Side-chain replacements in a minibinder against a Variovorax OmpA family protein

The binder covers a largely nonpolar patch on an OmpA family protein from Variovorax. One target helix presents glycine, alanines, leucines and a phenylalanine, while a neighboring loop and helix add more hydrophobic side chains and some acidic ones. The 65-residue binder lies across this surface with two helices and the loop between them. All structures and binding effects described here are inferred by computation, not observed in experiments.

Target sequence: MNFSDIPLTAIRSSLMLWITCAYSVAFATSPARMTTNVRFDENSSLLEPNAIVELERLVCKVKGARVAYLWLYAHAAKGEHNPENLALGRALAVRAFMLASSASIEHIEIRNGSDTEPIKSNATETGRAINRHVELEVNFAEGPAGWGEECGQPAPLS

Starting binder: MTDEEIIELLEKLIKRLKKAIKKIEKKQIKGKGNSSEKEIKIFFILRKKYAKAKSKLEKTKKRKQ

Predicted starting complex, target first:
């Protein structure tokens, strides 16, 4: 019997349990992708308290999982100085934070949007504040994630 | 310590932390993000201290209002 002569339907139906286990089907369609955003003050790449809280929340959510890729999409608003370098600095700050965290991340990729990819109008300060951001997209390699659970709490001090 | 004294100390600390973080960030940009493991840990510590100091400064200023 020759695999080239067997219709794929016979292989698919009889080994479906194993193929779905080895494959990916659960992950191809899966919510194993998470996104979050961190914002920045005008002309700054400093991680303000709200950005640190969001990054710590993300680290908590991915605890116990292996992250295959972390994509960082970095942006500046119109009117910010040196927006390409500023957006890069924002991404590098987030990258360094995530690398120093306890999260297991195999690969981090940066995409620099400079000031050319606004998500809100640059005509208002409210819109510019939203455009000053880094979007983080987490893609898991394997393992359970604790996402959506108690990770919304600030770290207790004592 | 008074709230005014706390604010003064926090503002001095934040100024020093901003200088240190900006210096490291400039190196990161010029080096295309290549950093040693030790440097990455130092950056992490400095950034967390900055955020903690900023949060405490905001809380202290609100109390004074």
């Amino acid at each position: 019997m020759n695999f080239s002569d067997i219709p794929l339907t016979a292989i698919r139906s009889s080994l479906m349990l194993w193929i779905t286990c080895a494959y990916s089907v659960a992950f191809a369609t899966s919510p194993a992708r998470m996104t979050t955003n961190v914002r920045f003050d005008e002309n700054s790449s400093l991680l303000e308290p709200n950005a640190i809280v969001e990054l710590e929340r993300l680290v908590c959510k991915v605890k116990g999982a292996r992250v295959a890729y972390l994509w960082l999409y970095a942006h500046a608003a119109k009117g910010e100085h040196n927006p390409e370098n500023l957006a890069l600095g924002r991404a590098l700050a987030v990258r360094a934070f995530m690398l120093a965290s306890s999260a297991s991340i195999e690969h981090i990729e940066i995409r620099n949007g400079s000031d050319t990819e606004p998500i809100k109008s640059n005509a208002t300060e409210t819109g510019r504040a939203i455009n000053r951001h880094v979007e983080l997209e987490v893609n898991f390699a394997e393992g359970p994630a604790g996402w959506g659970e108690e990770c919304g709490q600030p770290a207790p001090l004592s | 310590m008074t709230d005014e004294e706390i604010i003064e100390l926090l503002e001095k600390l934040i100024k020093r932390l901003k200088k240190a973080i900006k210096k490291i960030e400039k190196k990161q940009i010029k080096g295309k993000g290549n950093s040693s493991e030790k440097e990455i840990k130092i950056f992490f510590i400095l950034r967390k201290k900055y955020a903690k100091a900023k949060s405490k400064l905001e809380k202290t200023k609100k109390r004074k209002q």

Each candidate is made from, and compared with, the working design, meaning the best one so far.

1. K41Q replaces a lysine in the binder's second helix that has no steady contact with the target. The modelled interaction gets stronger, and Q41 enters the working design. The glutamine only grazes target A100, so the contacts do little to explain the gain.

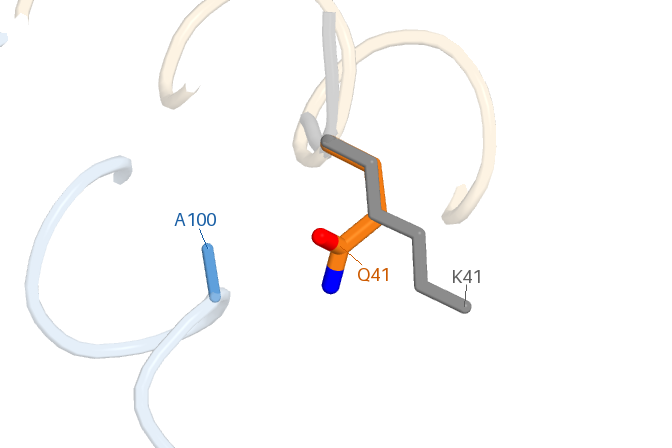
K41Q beside target A100, with the old side chain in gray, the new one in orange and target residues in blue. The close-ups each come from a single predicted structure, whose polar contacts are dashed; only those that persist from model to model count as bonds in the text.

2. K54E reverses the charge of a second-helix lysine that forms a salt bridge with target E48 and rests against P49. The calculation strongly disfavors it. No reliable bound arrangement emerges, probably because an attractive charge pair becomes two acids that repel each other.

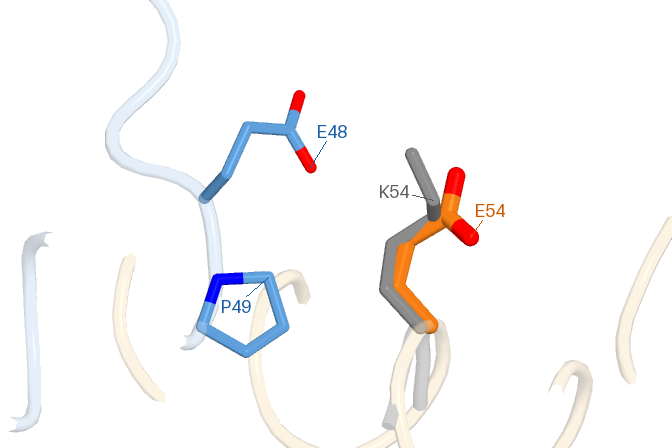
K54E with target E48 and P49.

3. E25W puts tryptophan in the first helix, where glutamate hydrogen-bonds to target S45 and lies against G89. This is expected to hurt badly, and the binder can no longer be placed with confidence. The large ring likely both sacrifices the hydrogen bond and crowds the target helix.

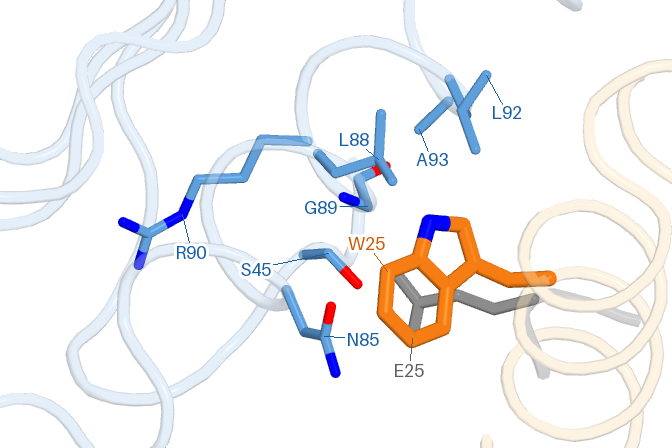
E25W laid onto the earlier design's pose, with target S45, N85, L88, G89, R90, L92 and A93.

4. I29T alters a first-helix isoleucine that touches target L88 and G89 in the working design. The modelled interaction gets much weaker, leaving the binding position uncertain. Threonine keeps the branched shape but is smaller and more polar, so it may cover this nonpolar spot poorly.

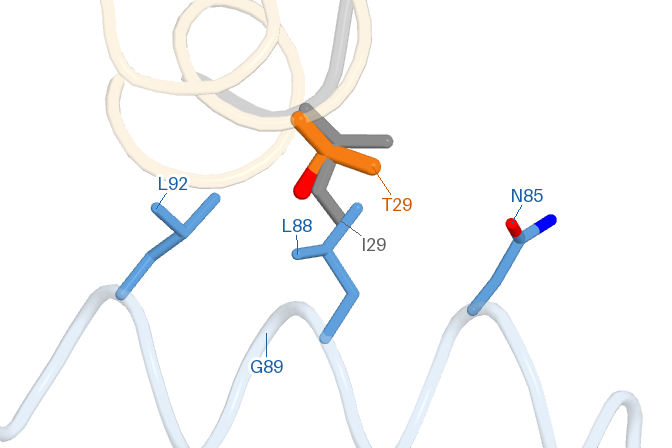
I29T with target N85, L88, G89 and L92.

5. G33E adds a side chain to the binder's loop, at a glycine whose backbone hydrogen-bonds to target R95. The replacement is heavily disfavored by the calculation. E33 finds no lasting contact, although an acid near an arginine looks attractive on paper. The loop may need a backbone conformation that glycine adopts more easily.

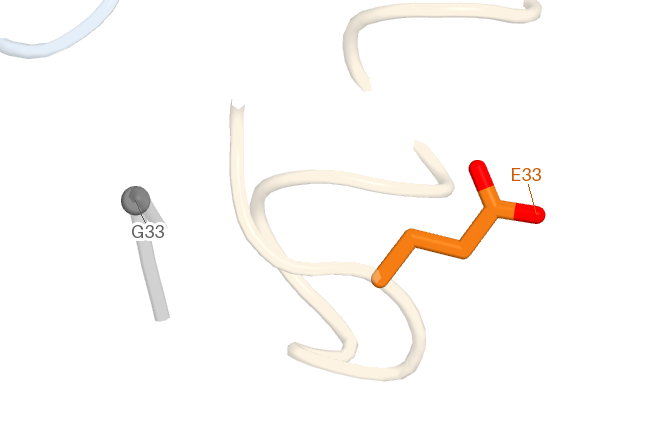
G33E with the old binder laid onto the new pose and no target residue close enough to draw.

6. A51E replaces a second-helix alanine nestled against target P49 and I52. Predicted binding is far weaker, and there is no trustworthy model of the complex. A longer, charged side chain probably fits poorly against these nonpolar residues.

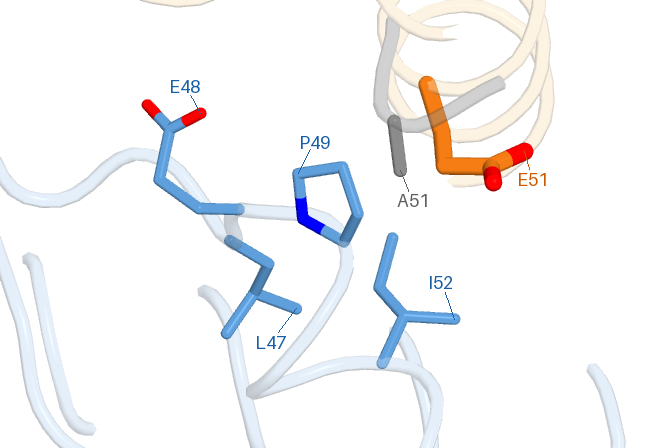
A51E with target L47, E48, P49 and I52.

7. Y50Q removes a second-helix tyrosine that lies over target L46 and E48 and hydrogen-bonds to E48. The calculation comes out strongly against it and cannot settle on a binding geometry. Glutamine can form hydrogen bonds, but presumably lacks the reach and broad surface of the aromatic side chain.

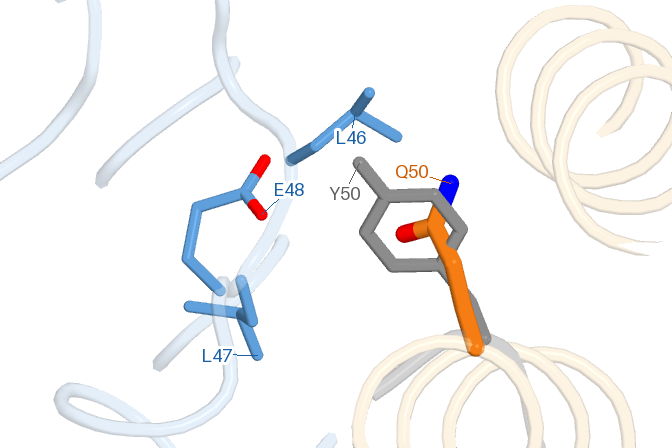
Y50Q laid onto the earlier design's pose, with target L46, L47 and E48.

8. I29F returns to the binder isoleucine over target L88 and G89, this time with an aromatic ring. The modelled interaction weakens sharply, and the binder's placement is doubtful. Taken with I29T, this suggests that the site needs a particular size and shape as well as hydrophobicity.

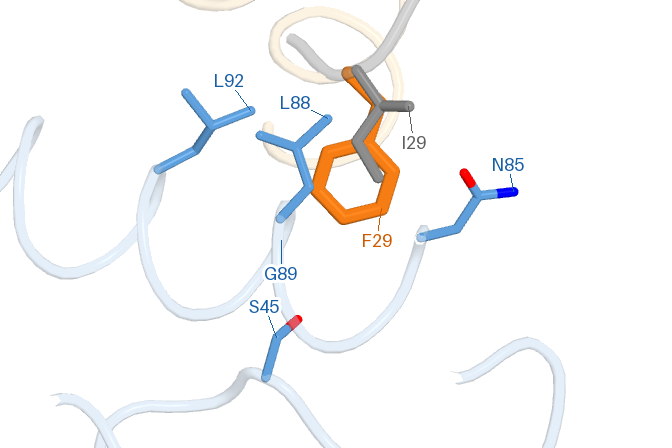
I29F with target S45, N85, L88, G89 and L92.

9. A51R puts a long, positive side chain where the binder's alanine meets target P49 and I52. It is expected to hurt a great deal, and no dependable pose results. Since both charges fare badly here, the likely problem is bulk or the burial of a charge, whatever its sign.

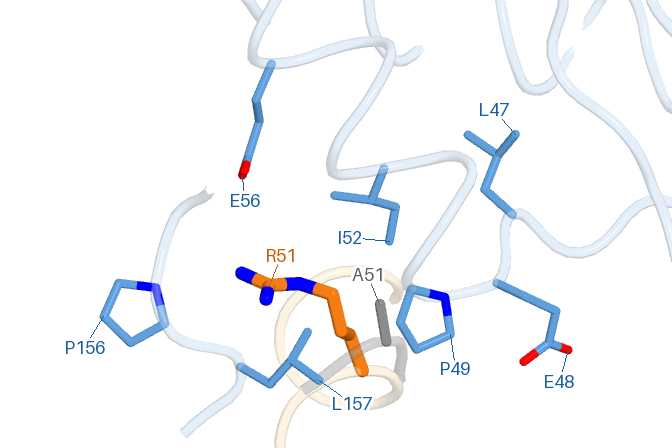
A51R with target L47, E48, P49, I52, E56, P156 and L157.

10. R47Y replaces a second-helix arginine that leans on target L47 and A93. The modelled interaction gets weaker. The tyrosine keeps those contacts, adds target L46 and I52, and hydrogen-bonds to the L47 backbone, while binder F43 reaches A93. However, binder K48 loses target F97 and binder S55 loses P49. The ring may improve its own surroundings while displacing the rest of the helix.

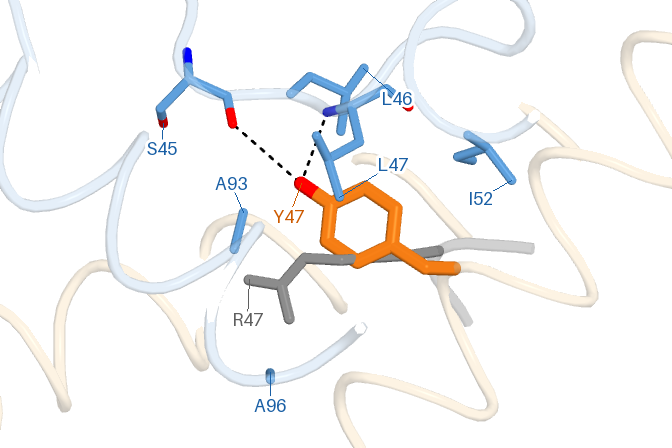
R47Y with target S45, L46, L47, I52, A93 and A96.

11. E25N shortens and neutralizes the binder glutamate that meets target S45 and G89. The calculation disfavors it. Asparagine preserves the hydrogen bond to S45 but loses contact with G89, suggesting that glutamate's length, and perhaps its charge, also matters.

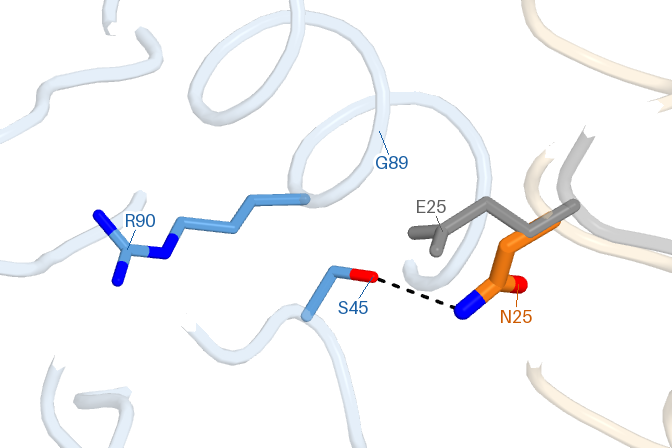
E25N with target S45, G89 and R90.

12. R47K exchanges one positive residue for another where the binder touches target L47 and A93. Predicted binding falls steeply, with no well-defined bound position. Charge alone seems insufficient, and arginine's flat guanidinium group may offer a packing surface that lysine lacks.

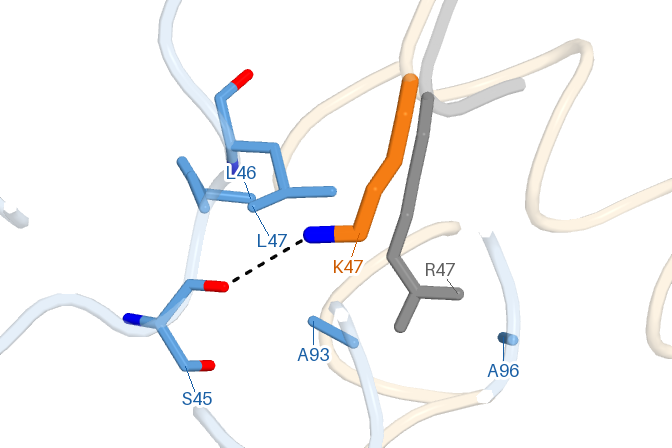
R47K with target S45, L46, L47, A93 and A96.

13. Q41S trims the binder glutamine that brushes target A100. This is expected to hurt, so Q41 stays. Serine makes no persistent contact with the target. Its shorter reach could be responsible, though such a faint contact is thin evidence.

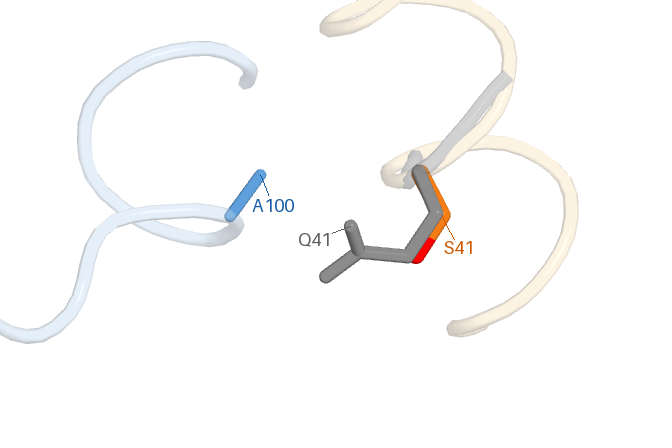
Q41S beside target A100.

14. K48M replaces a second-helix lysine that forms a salt bridge with target E56 and lies against F97. The calculation favors it, and M48 is carried forward. Methionine gives up the salt bridge, keeps F97 and picks up target I52, while binder I29 gains contact with target N85. A flexible nonpolar chain probably suits the space between I52 and F97 better, since a salt bridge does not always repay the cost of taking water away from its charges.

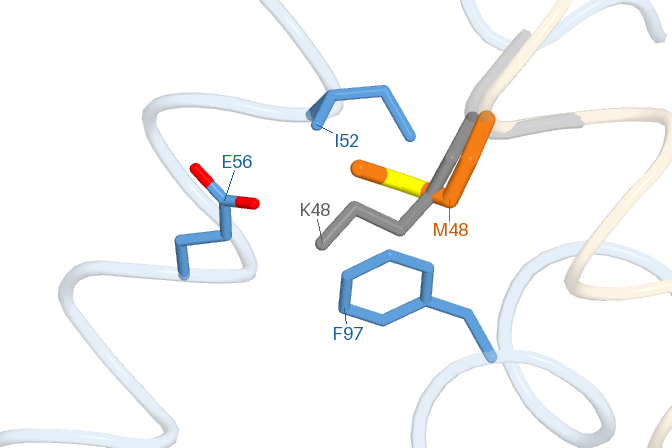
K48M with target I52, E56 and F97.

15. R47H places histidine where the binder's arginine contacts target L47 and A93. The modelled interaction gets much stronger, and H47 joins the working design. It retains both contacts and adds target L46. Nearby, binder F43 gains target L92, binder F44 gains A96, and binder Y50 gains L47. A compact, flat ring may let the whole helix seat more closely, offering a face that lysine lacks without the length of tyrosine.

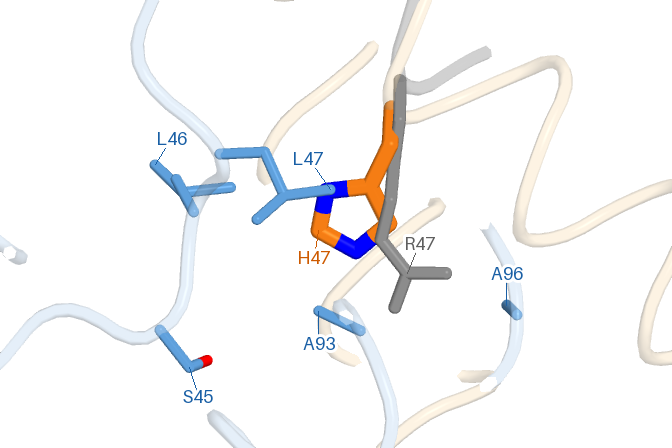
R47H with target S45, L46, L47, A93 and A96.

16. F43L reduces a second-helix phenylalanine that covers target L92 and A96. Predicted binding is essentially unchanged, and the working design keeps F43. Leucine touches only A96, binder H47 gains a hydrogen bond to the target L47 backbone, and binder A51 loses target I52. These shifts may roughly cancel.

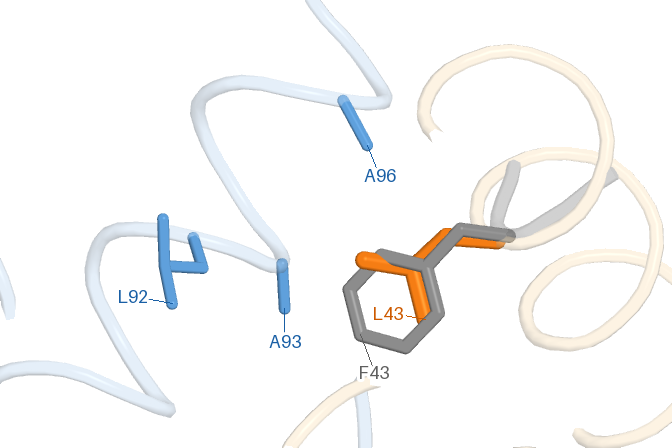
F43L with target L92, A93 and A96.

17. Y50F removes just the hydroxyl from the binder tyrosine, which now contacts target L46, L47 and E48 and hydrogen-bonds to E48. The calculation strongly disfavors this candidate and gives no convincing pose. The hydrogen bond appears important, and together with Y50Q this suggests that the ring is needed to hold the hydroxyl in place.

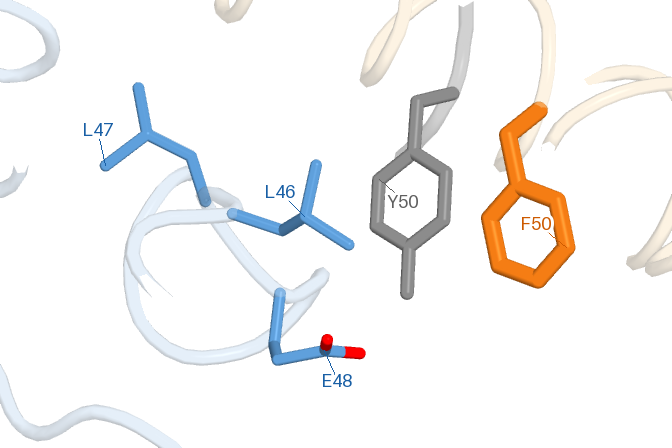
Y50F laid onto the earlier design's pose, with target L46, L47 and E48.

18. K18Q neutralizes a first-helix lysine lying alongside target L46. The modelled interaction stays about the same, so K18 is retained. Glutamine also touches L46, which suggests that this contact relies on the side chain's carbon stem more than its charge.

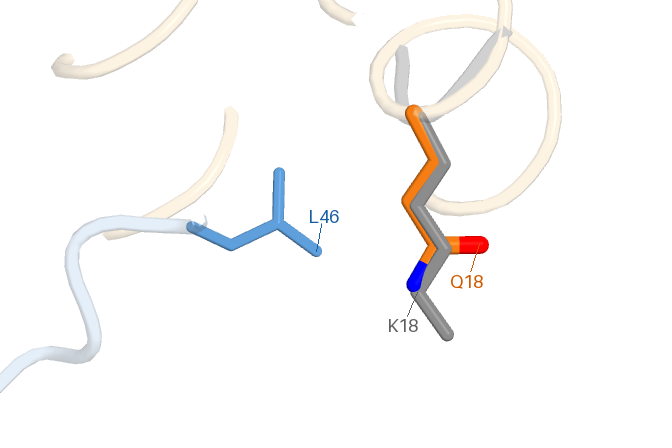
K18Q beside target L46.

The best design overall is K41Q/R47H/K48M. Its modelled interaction is far stronger than that of the starting binder, and its interface is predicted with confidence.

Final binder: MTDEEIIELLEKLIKRLKKAIKKIEKKQIKGKGNSSEKEIQIFFILHMKYAKAKSKLEKTKKRKQ

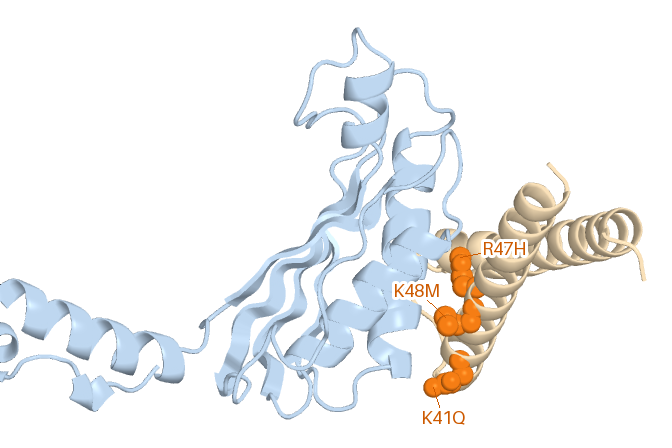
The whole final complex, with the target in pale blue, the binder in pale orange and the side chains of K41Q/R47H/K48M as orange spheres.

The predictions favor a second helix that fits closely against the target's nonpolar surface. At its center they prefer compact H47 against target L46, L47 and A93, and nonpolar M48 against target I52 and F97. Binder I40, F43 and F44 cover the target helix from L92 to A100, with leucine tolerated at 43. Binder position 51 does best as a small alanine, and 29 as a branched, nonpolar isoleucine. Glutamine is preferred at binder position 41 for unclear reasons, while 18 accepts either lysine or glutamine.

Around that core, the predictions favor keeping specific polar links: binder Y50 and K54 to target E48, binder E25 to target S45, and the backbone of binder G33 to target R95. On the binder, they argue against long charged side chains at 51, an acid at 54 or 33, large rings at 25 or 29, shorter polar residues at those same two positions, lysine or tyrosine at 47, and loss of the Y50 hydroxyl.